An isoleucine on one of the target's helices stood out at this binding site, surrounded by hydrophobic side chains from a 92-residue helical minibinder. The target was PTS sugar transporter subunit IIA from Vibrio. All structures and binding changes described here came from computational predictions of each variant's interface, and none was measured.

Target sequence: MKLVDLIYKDAISIGGSFGASTEAIEALTDKLCLLGKIEHRGQFVAAVIEREEQGPTALGEGLAVPHGKSDSVIEPCVAIAILDSPVKWVGIDEDEEDVDIIVLLGIPLAHQGDTHIALLSELTCLLIDDEFRDSIKRVNSAEALIELIRTASE

Starting binder sequence: QSLFEVVYNLFQLSIDKLKKRFKGSPIEDLINELEDLLKEGRKKYGNSIYKFIDFMYEKALEILKKVREATKNDPESYNKFKIQLKPFILLH

In silico complex, binder last:
């Protein structure tokens, strides 16, 4: 299963802003609900917030990877937002960070046990590459973003 | 290549990037400590990827605290270190 195969044009948002990180998580969750990937909005949002409280997913350079493992997730799914204006996100050691690229990942709870690790490993491998991070900040369309990820994943 | 090996190599890749960036710096010994902990984690938890990931998450956060103190007057170095901990944080 490749990360790029889980990314749909209709789950990508280019532009806009949010007043809070929870608002961003909710908006991206709504996109996944409309695509039929998430069954119970509130349950999934709660799972993502619970995971965020265990260890913040904003680690600098404007990027956050909120994610949740939940029975509300029908199949593995990804939603992405690239913002016009950053949203504040709680970082490690309670620092606040400005985040303008958000990758939300949903994982079914009843999966085979290794999907969570495989998808996050693939995503993380892309994100530790300086050139990929620079490139993702410059995309201006959903199609360009999908192609960037496909090319970087080979 | 097993999923354990994928995760181990990802963690090692992140450490390799840190070693190149911070060679000769005040935090070099802390990066070497993280690498030693990676090898220790493999020895202790090589048969349980979830226990291995949990171990490395805890150890990465312990190292991050020490790095933050060592770089308190150099926020750029702290931020560059922090981004390379993404595998350890996100996989948890």
């Amino acid at each position: 299963m490749k990360l790029v195969d889980l990314i749909y044009k209709d789950a990508i948002s280019i532009g806009g802003s949010f007043g809070a990180s929870t608002e961003a998580i909710e908006a991206l969750t709504d996109k996944l609900c409309l695509l039929g990937k998430i069954e119970h909005r509130g349950q999934f949002v709660a799972a993502v917030i619970e995971r965020e409280e265990q260890g913040p997913t904003a680690l600098g350079e404007g990027l956050a990877v909120p994610h949740g493992k939940s029975d509300s997730v029908i199949e593995p799914c990804v939603a992405i937002a690239i913002l016009d204006s950053p949203v504040k996100w709680v970082g490690i050691d309670e620092d606040e960070e400005d985040v303008d690229i958000i990758v939300l990942l949903g994982i079914p709870l009843a999966h085979q046990g290794d999907t969570h690790i495989a998808l996050l490993s693939e995503l993380t491998c892309l994100l530790i590459d300086d050139e990929f991070r620079d490139s993702i900040k410059r995309v201006n369309s959903a199609e360009a973003l999908i192609e960037l990820i496909r090319t970087a994943s080979e | 290549q097993s999923l354990f090996e994928v995760v181990y190599n990802l963690f090692q890749l992140s450490i390799d990037k840190l070693k190149k960036r911070f060679k000769g710096s005040p935090i070099e010994d802390l990066i070497n400590e993280l690498e030693d902990l990676l090898k220790e984690g493999r020895k202790k938890y090589g048969n349980s990827i979830y226990k291995f990931i949990d171990f490395m998450y805890e150890k990465a956060l312990e190292i991050l605290k020490k790095v933050r103190e060592a770089t308190k007057n150099d926020p750029e170095s702290y931020n560059k270190f922090k981004i390379q901990l993404k595998p350890f944080i996100l996989l948890h």

That isoleucine, target I117, was covered by binder L3, I49, Y50, I53 and L91. The binder's first helix followed the target surface from D114 to I128, while its fourth lay across target L59 and T124 and led into a short tail near target R51. Binder R68, Y78 and K82 faced an acidic patch formed by target D93, D95 and E97. This starting sequence served as the first working design.

The first design carried L10W+L91N. In helix 1, L10 had rested on target S121, T124 and C125, and in the tail, L91 had covered target I117, L120 and S121. Computed binding went down sharply. W10 traded target T124 for E122, and N91 made only a hydrogen bond to target S121. Either the bulky ring or a polar amide on a hydrophobic surface could have been responsible.

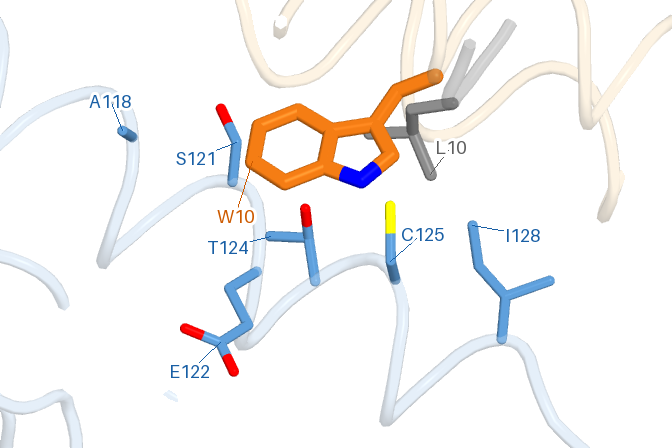
L10W near target S121, E122, T124 and C125, with the old side chain gray, the new one orange and target residues blue. In every panel, a dashed line is a polar contact in that particular model; only those that persist from model to model count as bonds in the text.

L85S+L90E changed two leucines in helix 4: L85 had grazed target L59, and L90 had sat against target T57 and V65. The pair came out behind in the prediction. S85 made no stable contact, while E90 kept the leucine's neighbors, probably at the cost of burying a charge beside a valine.

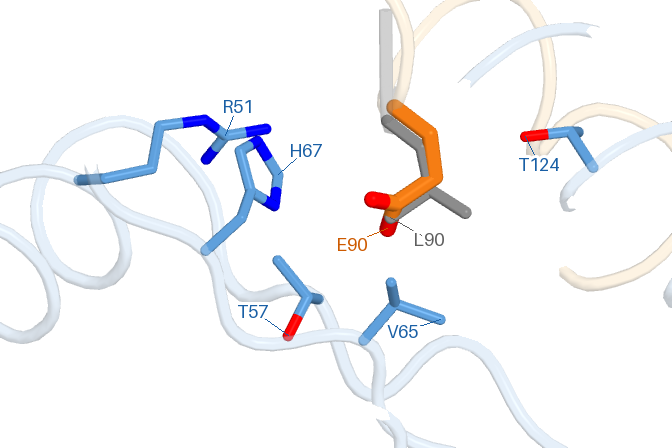
L90E among target R51, T57, V65 and H67.

In V6L+R68Q, the valine had lightly touched target S121, and the helix 3 arginine had contacted target D93 and formed a salt bridge with D95. This design underperformed in silico. L6 remained peripheral, and Q68 still met target D93 but lost the salt bridge, making the missing positive charge the likelier cause.

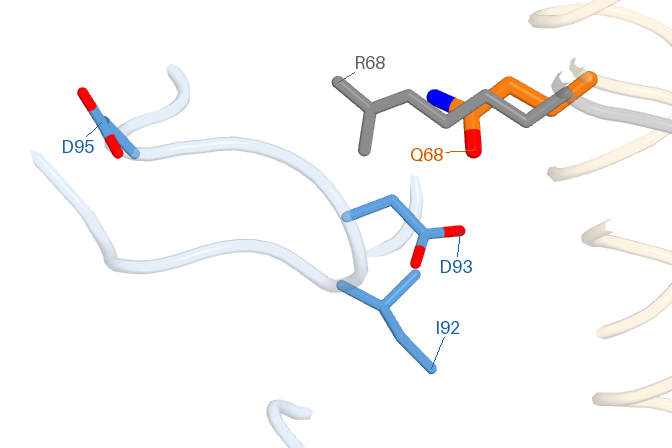
R68Q beside target I92, D93 and D95.

I83A+I89F altered helix 4, where I83 had leaned on target G60 and R133, and I89 had touched target L59 while its backbone bonded to R51. The combination was computed to be favorable and became the working design. A83 met target E61, and F89 spanned target L59 and I92, giving up the backbone bond. Binder K86 also replaced K80 as the salt bridge partner of target E61. Broader hydrophobic coverage or the extra room at position 83 may have helped, but neither mutation was tested alone.

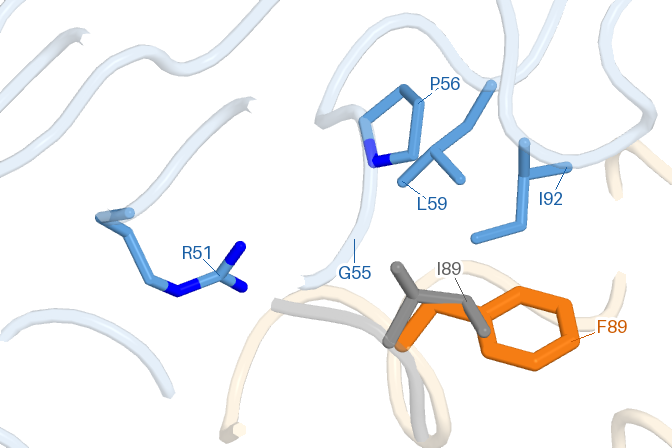
I89F with target R51, L59 and I92.

Next, L13P+L64W replaced a leucine lying against target I128 and another at the edge of target I92. Computed binding fell. Although W64 reached target I92 and D93, P13 made no lasting contact, and binder Y78 and K82 lost their polar bonds to target D93. Proline probably disturbed helix 1, and the indole may have crowded its neighbors.

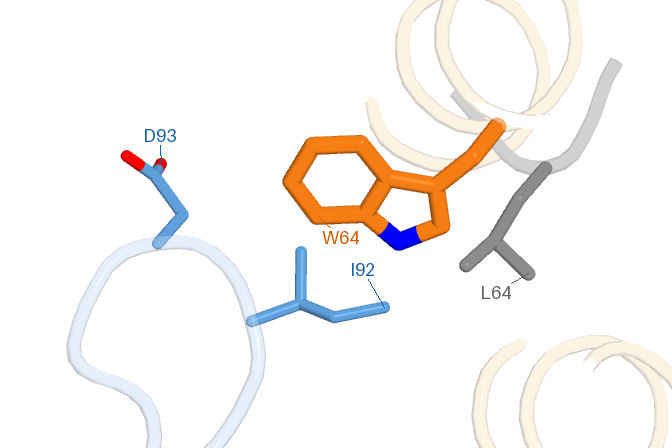
L64W next to target I92 and D93.

A83T+P87V exchanged the alanine beside target E61 and the proline seated on target T124 and I128. It came out far behind in the prediction. T83 stayed by target E61, but V87 retained only T124, and binder K86 lost its salt bridge to E61, as did K82 to target E97. The two β-branched residues may have shifted how helix 4 lay on the target.

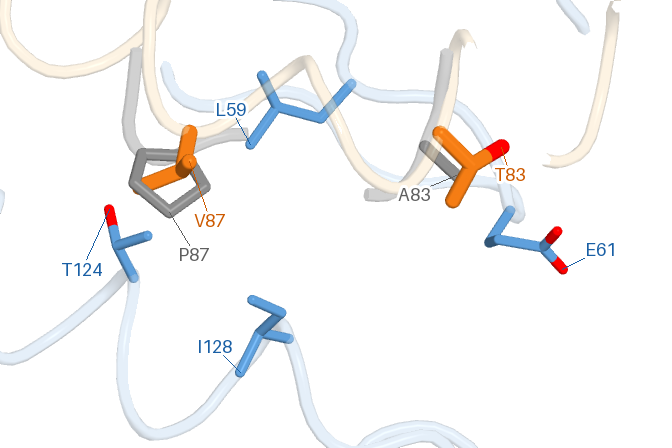
A83T+P87V with target L59, E61, T124 and I128.

L10I+L61A involved the leucine on target S121, T124 and C125 and a helix 3 leucine that only skimmed target I92. The result was computed to be strongly unfavorable. I10 lost target T124, A61 had no steady partner, and binder L13 came off target I128. Branching at position 10 may have fitted poorly, or the alanine may have weakened the binder's own core.

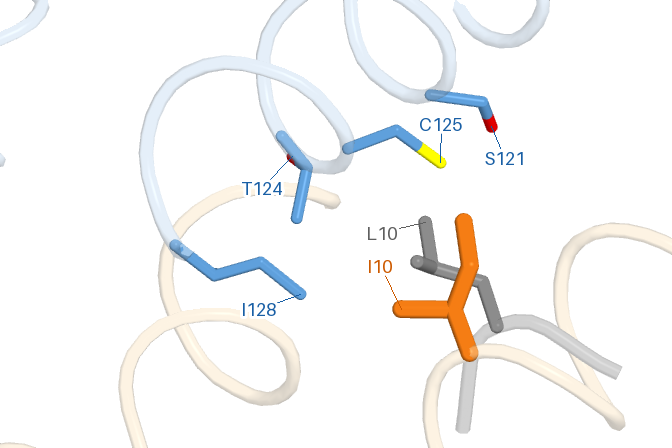
L10I facing target S121, T124, C125 and I128.

L10V+Y57H changed the same helix 1 leucine, along with a tyrosine that by then rested on target I92. Computed binding was essentially unchanged, and the mutations were not kept. V10 only brushed the leucine's partners and H57 left the interface, but binder K17 gained contact with target I128, R68 a salt bridge to target D93, and F89 a backbone bond to target R51. These gains may have offset the losses. Because valine is also β-branched, branching alone seemed a poor explanation for the preceding result.

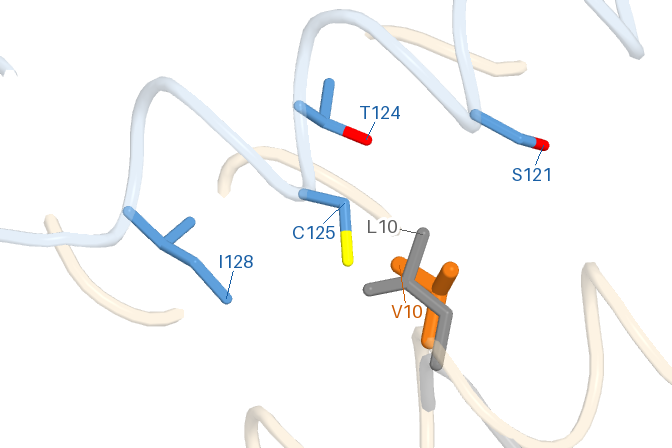
L10V facing target S121, T124, C125 and I128.

With L13Y+R21M, the residues replaced had contacted target I128 and, faintly, D130. The prediction put this design level with the working design, which was retained. Y13 still lay on target I128 and M21 made no stable contact, suggesting that position 13 had room for a larger side chain.

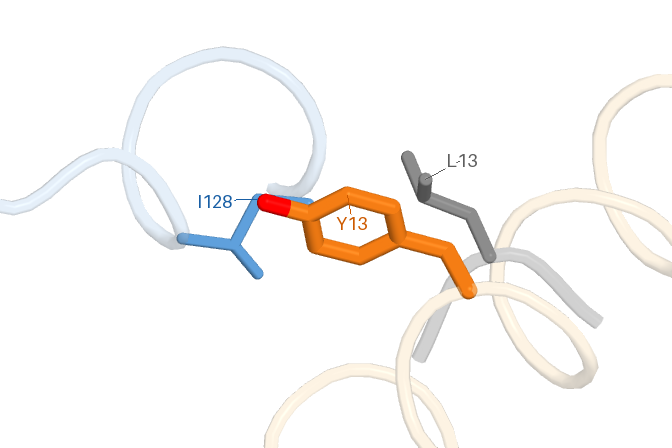
L13Y against target I128.

R68Y+Y78T replaced two residues hydrogen-bonded to target D93, the arginine also pairing with D95. The design underperformed in silico. Y68 bonded to target D93 but could not supply a salt bridge, and T78 no longer reached the target. Reduced polar pairing with the acidic patch was the probable cost.

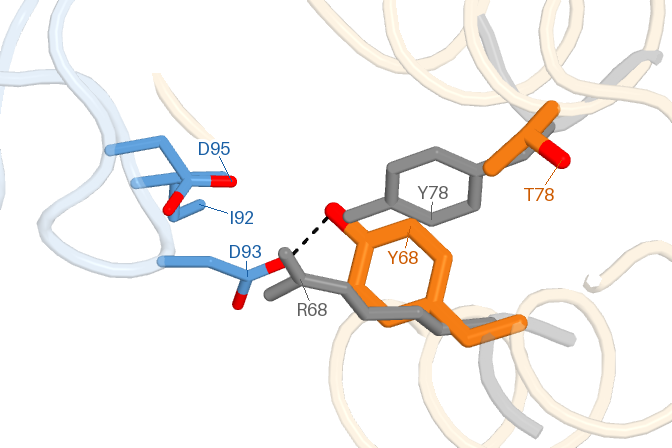
R68Y+Y78T near target I92, D93 and D95.

K17L+K82F changed one lysine at the fringe of target I128 and another that touched target I92 and formed salt bridges with D93 and E97. Computed binding dropped steeply. L17 settled on target I128 and F82 on target L59, G60 and I92, while binder F89 lost target L59. The added hydrophobic contact apparently did not make up for the salt bridges, and the two rings may have competed for one surface.

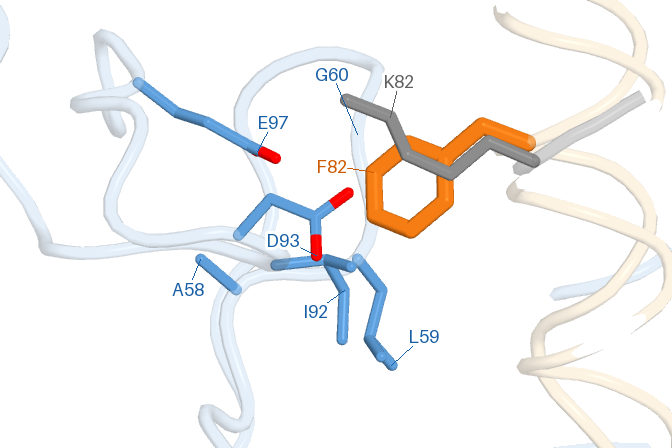
K82F among target L59, G60, I92, D93 and E97.

Y78I+K82Q altered that same K82 and the tyrosine bonded to target D93. This pair was computed to be unfavorable. I78 had no steady partner, while Q82 kept target I92 and hydrogen-bonded to E97. A neutral amide seemed an incomplete substitute for lysine, although the missing tyrosine could also have mattered.

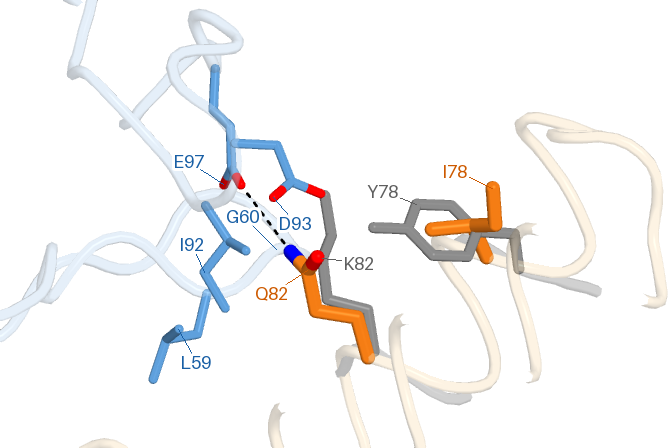
Y78I+K82Q with target I92, D93 and E97.

In K86E+L91F, the lysine had touched target L59, L63 and I128 and paired with E61, close to the like-charged R133, while the leucine had contacted target L120. The design underperformed by a wide margin in silico. E86 formed a salt bridge with target R133 but gave up E61, L63 and I128. F91 spread over target I117, L120 and S121, and binder P87 lost target I128. The lost packing, or a ring too large for the tail's position, may have outweighed the new charge pair.

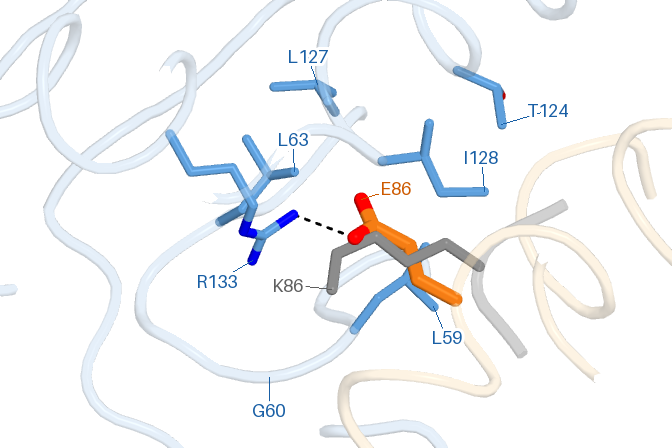
K86E near target L59, L63, I128 and R133.

K17L+F89G replaced the lysine bordering target I128 and the ring spanning target L59 and I92. It came out behind in the prediction. L17 remained marginal, and G89 offered only a backbone bond to target R51. Glycine probably left the hydrophobic patch uncovered and may have loosened the end of helix 4.

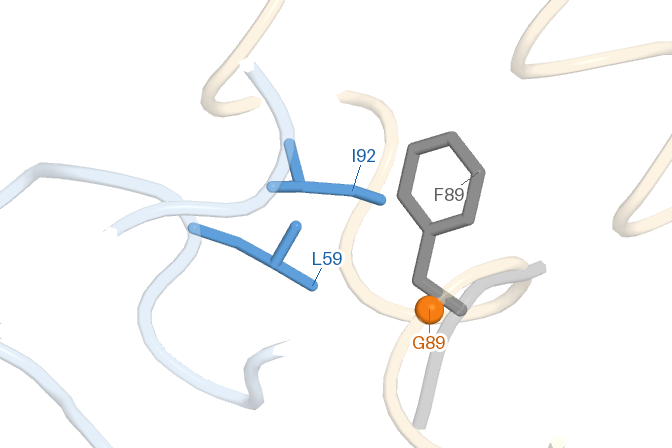
F89G beside target L59 and I92.

K17I+F89M changed the same two residues, again starting from their contacts with target I128, L59 and I92. Computed binding held about steady, and the working design stayed in place. I17 hardly met target I128, while M89 lay on target L59 and bonded to R51 through its backbone. The contrast with glycine suggested that position 89 needed a substantial hydrophobic side chain, though not necessarily a ring.

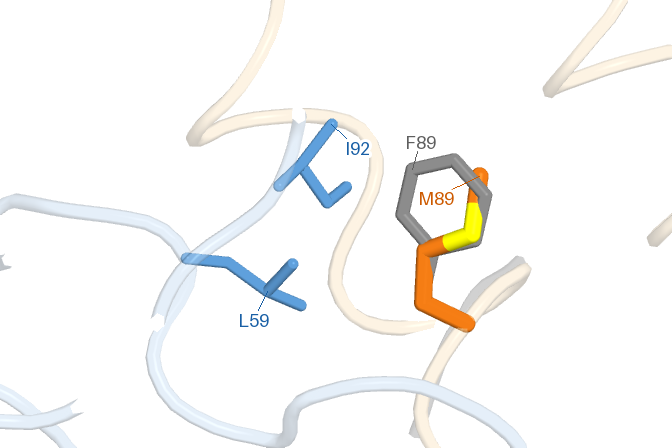
F89M beside target L59 and I92.

N79R+H92Q changed an asparagine with no stable target contact and the terminal histidine, which had hovered near target R51, H67 and H116. Computed binding went up, and both mutations entered the working design. R79 remained off the interface, whereas the backbone of Q92 hydrogen-bonded to target R51, H67 and H116. Binder F89 also gained a backbone bond to target R51, and K17 and Q84 closed onto target I128. A better-seated tail was the likeliest explanation, though an indirect effect of R79 could not be excluded.

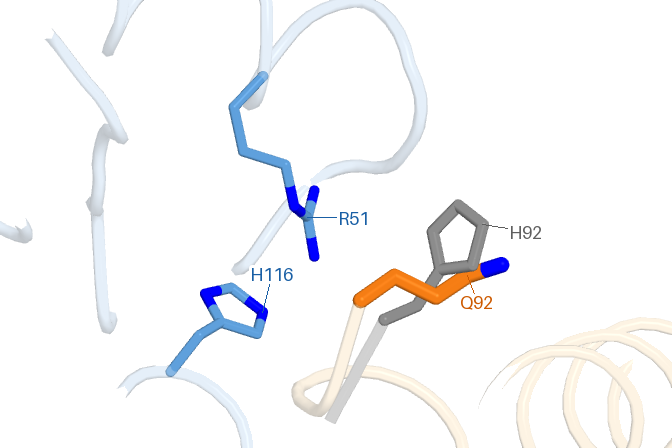
H92Q with target R51 and H116.

R21K+K86F replaced an arginine now paired with target D130 and the lysine that lay on target L59 and L63 and paired with E61. The prediction showed no clear difference, so neither mutation was adopted. K21 scarcely reached target D130, and F86 kept L59 and L63 without a salt bridge. Packing may have mattered more than charge at position 86, or relief of repulsion from target R133 may have balanced the loss.

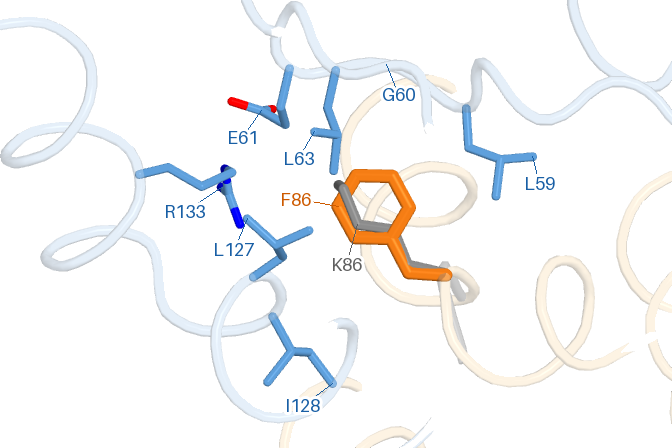
K86F among target L59, E61, L63 and R133.

The best design overall carried I83A+I89F and N79R+H92Q. It came out far ahead of the starting binder in the prediction, with a confidently modelled interface.

Final binder sequence: QSLFEVVYNLFQLSIDKLKKRFKGSPIEDLINELEDLLKEGRKKYGNSIYKFIDFMYEKALEILKKVREATKNDPESYRKFKAQLKPFFLLQ

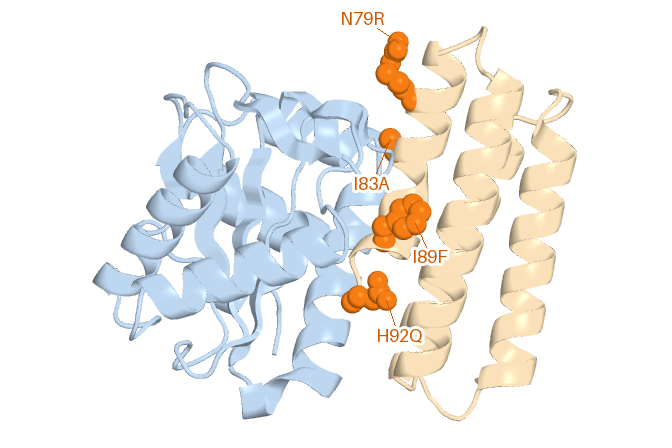
The final complex, with the target pale blue, the binder pale orange and side chains that differ from the start as orange spheres.

Taken together, the predictions favored a binder that covered the target's hydrophobic surfaces and met its acidic patch with positive charge. Binder L3, I49, Y50 and I53 enclosed target I117, while L10, L13 and P87 covered the stretch from target S121 to I128. On target L59 and its neighbors, the preferred designs placed leucine at binder position 90, phenylalanine or methionine at 89, and lysine or phenylalanine at 86, with a small alanine nearby at 83. Target D93, D95 and E97 were best matched by cationic R68 and K82 and the hydrogen bond donor Y78. In the tail, the predictions favored L91 on target L120 and a terminal glutamine whose backbone reached target R51, H67 and H116.

Because mutations came in pairs, the warnings for single positions remained inferences. The predictions disfavored designs that removed the charge at binder position 68 or 82, placed an acid at 86 or 90, stripped the side chain from 89, put proline at 13, or replaced P87 or L91. Extra hydrophobic contact did not improve computed binding where it cost polar bonds to the acidic patch.